Antibody variants against a bacterial acyl carrier protein

The target was a bacterial acyl carrier protein: MTNSQDIAQRVRQVLAQQARLSHDALTLDDTADLYQAGMTSHASVNVMLALEAEFDVEFPDHMLTRAVFASISAITAAVARLTDA

The starting binder was an antibody Fv: VH: QVQLQQSGPRLVRPSQTLSLTCAISGDSDSTLGAGWSWIRQSPSRGLEWLGRTFYGFGWHNDYAVSVKSRITVNPDTSRNQFTLQLNSVTPEDTALYYCARRDSGISRSDGQVLGYWGQGTLVTVSS VL: QSALTQPASVSGSPGQSITISCTGTSSDIGNSKGINWYQQHPDKAPKVLLYEVSKRPSGVSSRFSGSKSGNTASLTISGLQAEDQADYHCSSGDFYENLVFGGGTKLTVL

Predicted structure:
Amino acid sequence: MTNSQDIAQRVRQVLAQQARLSHDALTLDDTADLYQAGMTSHASVNVMLALEAEFDVEFPDHMLTRAVFASISAITAAVARLTDA
Amino acid sequence: QVQLQQSGPRLVRPSQTLSLTCAISGDSDSTLGAGWSWIRQSPSRGLEWLGRTFYGFGWHNDYAVSVKSRITVNPDTSRNQFTLQLNSVTPEDTALYYCARRDSGISRSDGQVLGYWGQGTLVTVSS
Amino acid sequence: QSALTQPASVSGSPGQSITISCTGTSSDIGNSKGINWYQQHPDKAPKVLLYEVSKRPSGVSSRFSGSKSGNTASLTISGLQAEDQADYHCSSGDFYENLVFGGGTKLTVL
Repeated sequence: MTNSQDIAQRVRQVLAQQARLSHDALTLDDTADLYQAGMTSHASVNVMLALEAEFDVEFPDHMLTRAVFASISAITAAVARLTDA
Repeated sequence: QVQLQQSGPRLVRPSQTLSLTCAISGDSDSTLGAGWSWIRQSPSRGLEWLGRTFYGFGWHNDYAVSVKSRITVNPDTSRNQFTLQLNSVTPEDTALYYCARRDSGISRSDGQVLGYWGQGTLVTVSS
Repeated sequence: QSALTQPASVSGSPGQSITISCTGTSSDIGNSKGINWYQQHPDKAPKVLLYEVSKRPSGVSSRFSGSKSGNTASLTISGLQAEDQADYHCSSGDFYENLVFGGGTKLTVL
């Protein structure tokens, strides 16, 4: 499993537990819009906190936007940048 | 360089709504993740955090249980301001009211650190 | 009543060390990292003195130190000076929790 695939799988688990999606996060397409799939702004904060705990990172304030959290692939890219730093 | 300037009436009659405004200047940081709070101070209760607004994937409000049924804190991003509305006031709401902002130079994981405070507005609730 | 308990007043003479306590629950103090201290001179807004139990912002004297043991946080002021005469407030809450304050402590420098 590649590092990116490992991150994406762990991101899906966090989303399944925290995001309150209308679709199953384990099967949702990586590019699907999470907000159209039912993730609210409140759920996004809970997802962010769970990702910080899972990956031992802190999202900078400028990343607390819907664009950064719009999809599994976008979140995976953000986490990868934070863990590589 | 962040400065908070408060405005609003200093006398409010019982049962009316107390409304205060906090204008923010000198803030070069994003409003994202910043927390803007209202705090009041009285001899009998000391400092009392009333509530806040902050932006994170959308606007959020947190309110102290003691005032939750009567309080609204609203951002006004077009004017770089935020407001307090406290409904149905009584003389026990007489206090010195402060607005405050989180110090964005201190990490969110280091707690809710209120680094910037307004000048204070003494509000009297009386007939 | 304040969620956090502080002594109403403490006093000390110049050059002495004094300690101000802040006691709460395990959720507010014991298991919390977001414990802050504010100094407030008369007719002034509070000013951050310590954050995250013991960290000092730039410009705060090393005479101010903080610690926590069990459900009690402590502010210690060493080498007490006349300008330390002020009110001191503790607070607890991380960024995503409601913030609570102690009742405040008036420090008198004799």

The site was largely helical, with hydrophobic target residues (Val45, Met48, Leu49, Leu64, Phe69) alongside acidic ones (Glu52, Asp56, Glu58, Asp61). HC and LC mark the antibody's heavy and light chains, each numbered sequentially, and residues without a chain label belong to the target. Every trial modified the best design so far, called the template. All structures and binding effects were predicted by computer, not measured.

Trial 1. HC R108H replaced a CDR-H3 arginine that formed salt bridges with Glu52 and Asp61, hydrogen-bonded with Glu58 and Phe59, and lay against Met48 and Leu64. The mutation was predicted to diminish binding sharply. No reliable pose emerged, but histidine, shorter and mostly uncharged, probably could not span the two acids.

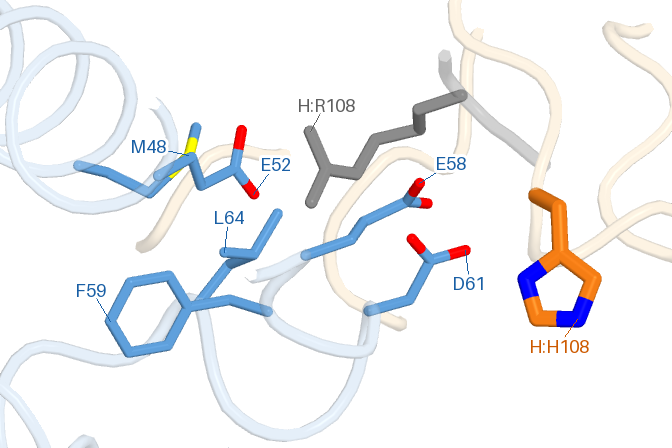
HC R108H overlaid on the template's pose, with the old side chain gray, the new one orange, and target residues including Glu52 and Asp61 blue. The close-ups each come from a single predicted structure, whose polar contacts are dashed; only those that persist from model to model count as bonds in the text.

Trial 2. HC G33R added a long, charged side chain in CDR-H1, where glycine had grazed Asp61 and Leu64. It was predicted to be deleterious. The variant could not be placed confidently; despite the nearby acid, there may have been too little room for arginine.

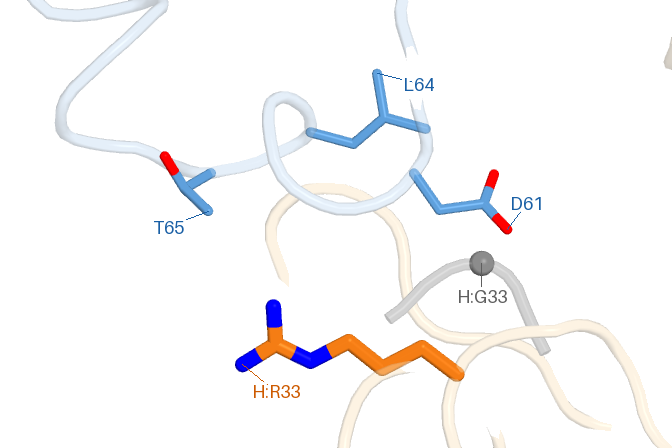
HC G33R with target Asp61, Leu64 and Thr65.

Trial 3. HC F57H changed a CDR-H2 phenylalanine nestled among Ser41, Ser44, Val45, Met48, Leu64, Thr65 and Phe69, its backbone hydrogen-bonded to Ser41, Leu64 and Arg66. Predicted binding fell steeply. The pose was uncertain, though a polar ring plausibly suited this greasy pocket poorly.

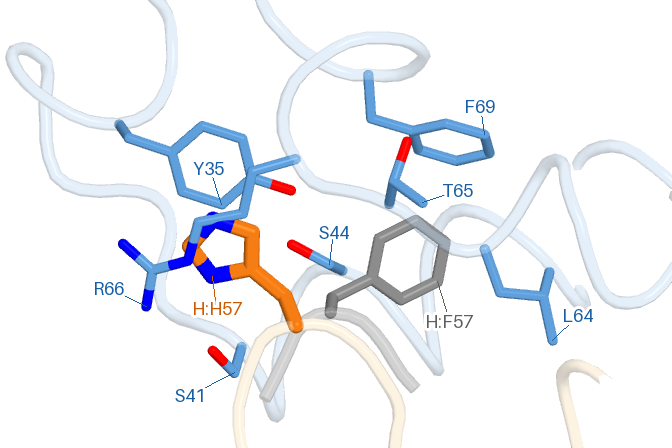
HC F57H overlaid on the template's pose, with target Ser44, Leu64 and Phe69.

Trial 4. HC L32Y/S107N altered a CDR-H1 leucine resting on His62 and a CDR-H3 serine hydrogen-bonded to Glu58. The pair was predicted to be strongly deleterious. Either larger side chain might have crowded the interface, but without a dependable structure or single mutants, neither could be blamed.

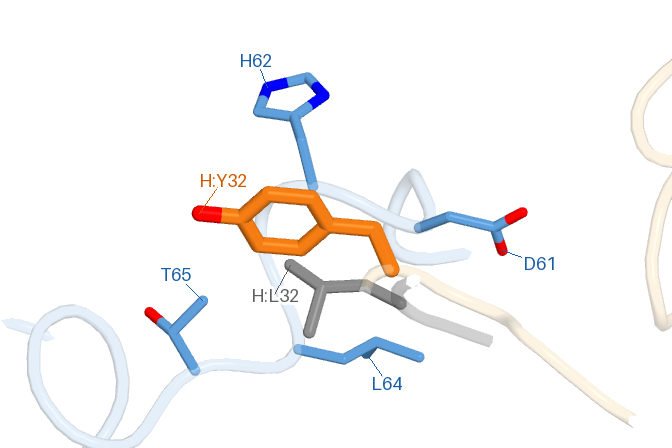
HC L32Y with target Asp61, His62 and Leu64.

Trial 5. HC Y55F/H60R changed two CDR-H2 residues: a tyrosine that brushed Leu64 and a histidine that leaned on Ser41 and Val45. Together they were predicted to diminish binding greatly. No trustworthy pose showed whether the lost hydroxyl, the added charge or something else was responsible.

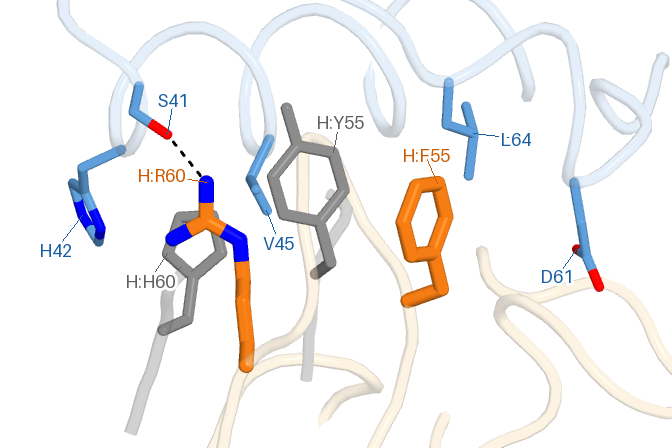
HC Y55F/H60R with target Ser41, Val45 and Leu64.

Trial 6. HC G56L replaced a CDR-H2 glycine in faint contact with Ser41, Val45 and Leu64. This was predicted to boost binding, and the variant became the template. Leucine settled against Val45, Met48 and Leu64. Covering that hydrophobic patch apparently outweighed the loss of backbone hydrogen bonds from HC Phe57 to Ser41 and Leu64, and from HC Arg108 to Glu58.

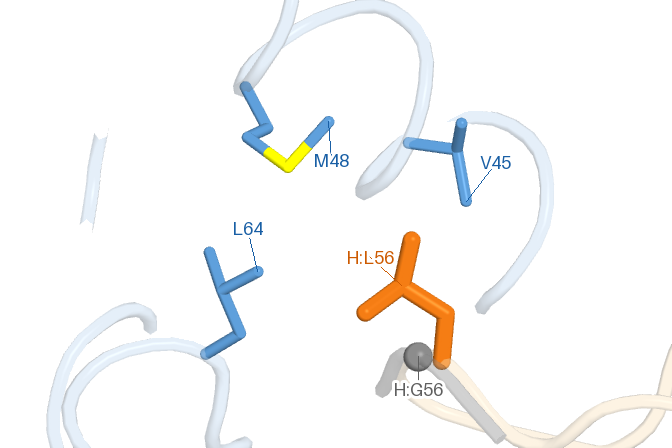
HC G56L with target Val45, Met48 and Leu64.

Trial 7. HC G58S/S109L changed a CDR-H2 glycine that skimmed Ser41 and a CDR-H3 serine hydrogen-bonded to Glu58. The predicted effect was strongly deleterious, and the pose was unresolved. Leucine's side chain could not have kept that hydrogen bond, and losing glycine may have strained CDR-H2, but the effects were not separated.

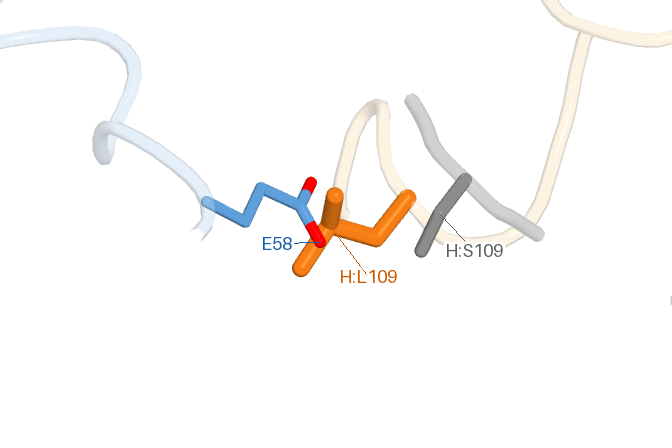
HC S109L overlaid on the template's pose, with target Glu58.

Trial 8. HC S109R/LC F95P replaced the same Glu58-bonded serine along with a CDR-L3 phenylalanine that had no stable target contact. The combination was predicted to be beneficial, and both mutations entered the template. HC Arg109 formed a salt bridge with Asp56, hydrogen-bonded to the Val57 backbone and lay along Glu58. LC Pro95 only grazed Leu49, while HC Phe57 regained its bond to Ser41. A long cation seemed well matched to this acidic loop, although proline may also have contributed.

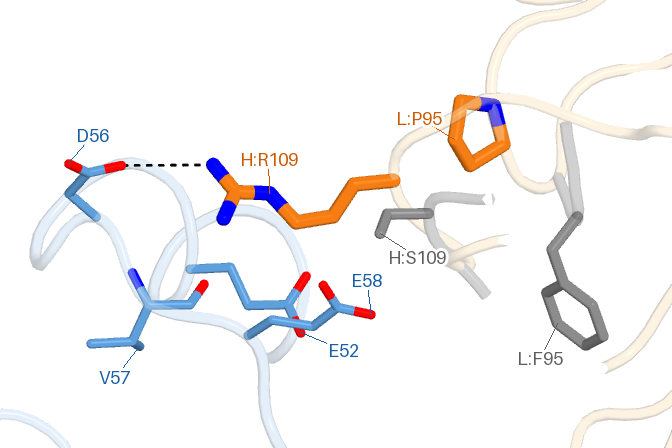
HC S109R/LC F95P with target Glu52, Asp56, Val57 and Glu58.

Trial 9. HC F57T put a small polar residue in place of the ring lying among Val45, Met48, Leu64 and Phe69. It was predicted to diminish binding severely. Threonine hydrogen-bonded to Tyr35, Ser44 and, through its backbone, Leu64, but no longer packed against Val45, Met48 or Leu64. Other contacts shifted, with HC Arg102 gaining a salt bridge to Asp61. The added polar bonds apparently could not replace a buried ring.

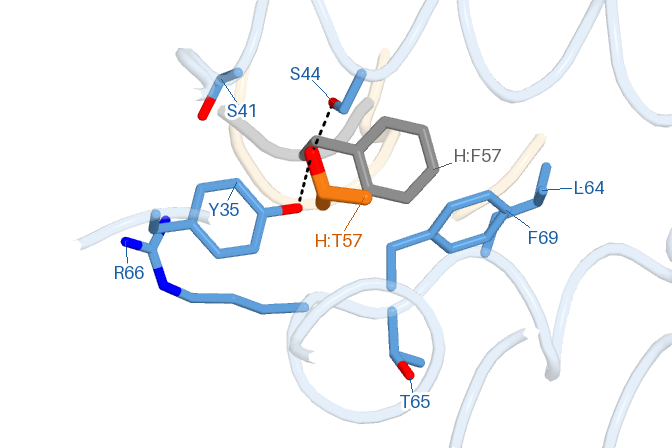
HC F57T with target Tyr35, Ser44, Leu64 and Phe69.

Trial 10. HC R109K/LC P95A exchanged the arginine engaging Asp56, Val57 and Glu58, and the proline at the edge of Leu49. The prediction was a deleterious effect. Lysine kept the Val57 hydrogen bond and rested on Glu52 and Glu58, but lacked the Asp56 salt bridge. Alanine still brushed Leu49, and HC Leu56 lost contact with Met48. Charge alone may have been insufficient, or proline's rigidity may have mattered.

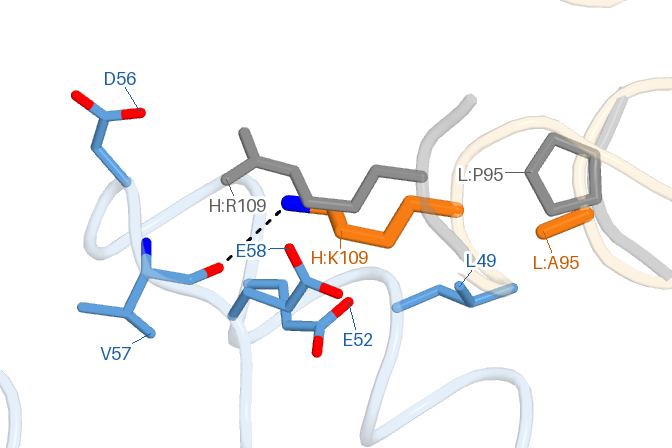
HC R109K/LC P95A with target Leu49, Glu52, Asp56 and Val57.

Trial 11. HC R109W changed only that arginine beside Asp56, Val57 and Glu58. A large loss of binding was predicted. Tryptophan instead lay against Leu49 and Glu52, hydrogen-bonding to the latter, while HC Leu56 parted from Met48 and HC Arg108 from Leu64. The bulky, neutral ring probably both forfeited the acidic loop and disturbed nearby packing.

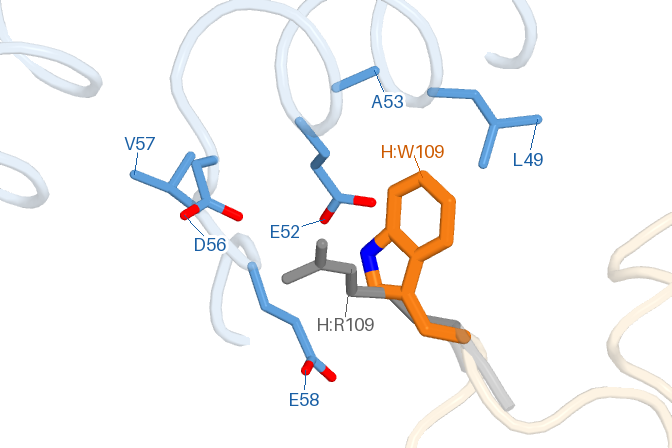
HC R109W with target Leu49, Glu52, Asp56 and Glu58.

Trial 12. HC F57M substituted a flexible hydrophobic chain for the ring that reached from Ser41 and Val45 to Phe69. It was predicted to be highly deleterious. Methionine retained much of the pocket and formed a backbone hydrogen bond with Leu64, but lost Ser41 and Val45, and HC His60 left His42. This suggested that the pocket favored phenylalanine's flat shape as well as its greasiness.

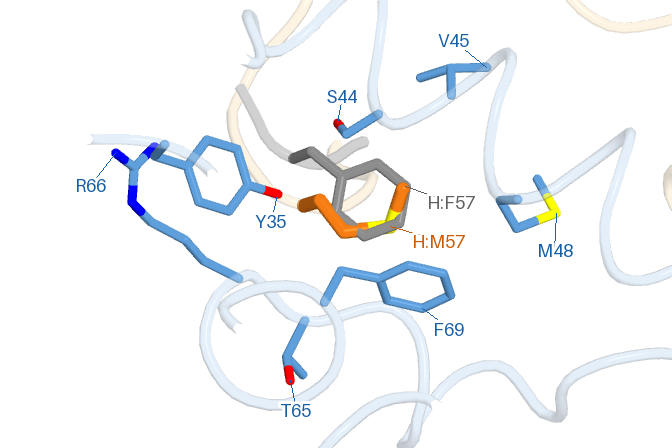
HC F57M with target Val45, Met48 and Phe69.

Trial 13. HC L56M/F57Y altered the leucine covering Val45, Met48 and Leu64 and the adjacent phenylalanine in the pocket. These conservative changes were predicted to diminish binding drastically. No convincing pose resulted. Burying tyrosine's hydroxyl may have been costly, though methionine's part remained unknown.

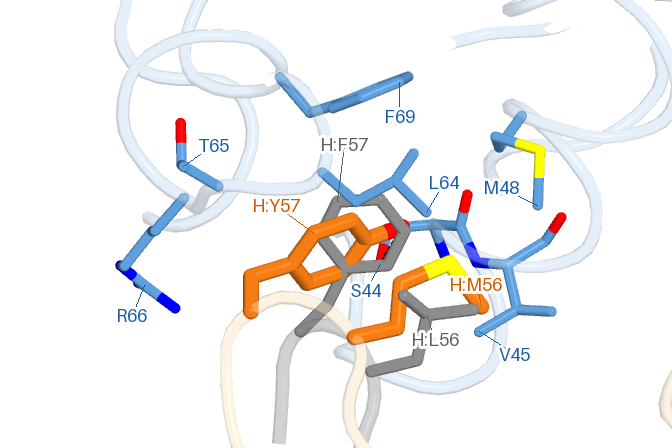
HC L56M/F57Y with target Val45, Met48, Leu64 and Phe69.

Trial 14. HC F57H/R108E replaced the pocket phenylalanine and an arginine that, in this template, paired with Asp61 and touched Leu64. The variant was predicted to bind far more weakly, and its placement was unreliable. HC F57H alone had already fared badly, and the target's acids probably repelled glutamate.

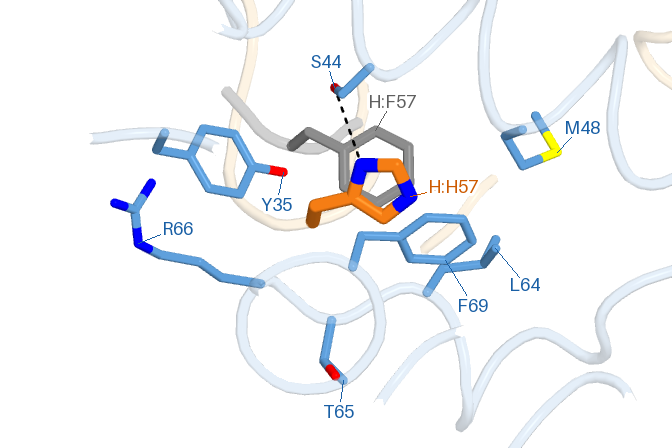
HC F57H with target Met48, Leu64 and Phe69.

Trial 15. HC D29V/L32T changed two CDR-H1 residues, neither of which consistently touched the target in this template. The pair was predicted to boost binding and was kept. HC Thr32 rested on Leu64 and HC Arg108 regained Met48, while HC Val29 made no lasting contact. Threonine's fit could have helped, as could removing a negative charge facing an acidic protein; neither was tested alone.

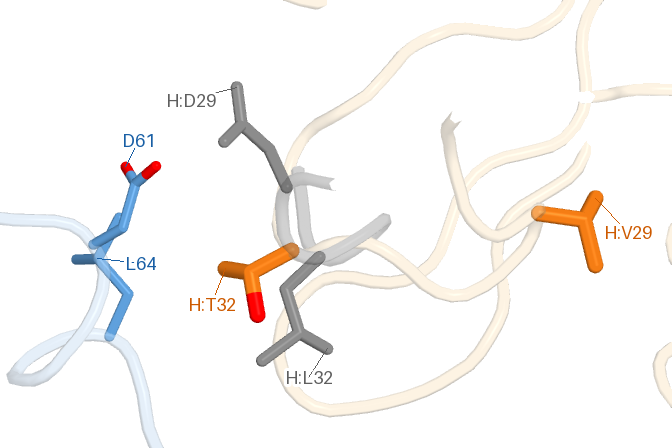
HC D29V/L32T with target Asp61 and Leu64.

The best design combined HC D29V/L32T/G56L/S109R with LC F95P. It had a confidently modelled interface and was predicted to bind far better than the start: VH: QVQLQQSGPRLVRPSQTLSLTCAISGDSVSTTGAGWSWIRQSPSRGLEWLGRTFYLFGWHNDYAVSVKSRITVNPDTSRNQFTLQLNSVTPEDTALYYCARRDSGISRRDGQVLGYWGQGTLVTVSS VL: QSALTQPASVSGSPGQSITISCTGTSSDIGNSKGINWYQQHPDKAPKVLLYEVSKRPSGVSSRFSGSKSGNTASLTISGLQAEDQADYHCSSGDPYENLVFGGGTKLTVL

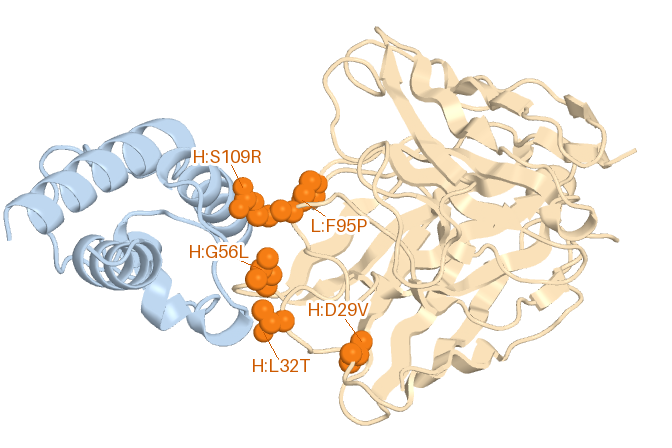
The final complex, with the target pale blue, the binder pale orange, and side chains that differ from the start as orange spheres.

Against this target, the predictions favored a hydrophobic CDR-H2, with HC Phe57 in the pocket and HC Leu56 covering Val45, Met48 and Leu64. Around them, HC Thr32 met Leu64, HC His60 met Ser41 and His42, and LC Tyr96, never varied, met Val45 and Leu49.

On the acidic side, they favored arginines in CDR-H3. In the final model, HC Arg108 paired with Glu52 and bonded to the Phe59 backbone, HC Arg109 bonded to the Val57 backbone, and the small, polar HC Ser107 bonded to Glu58. The Asp56 salt bridge was absent there, so reach and backbone bonding may have mattered more than any one charge pair.

The predictions argued against polar or flexible replacements for HC Phe57, removing positive charge at HC 108 or 109, and placing arginine at HC 33.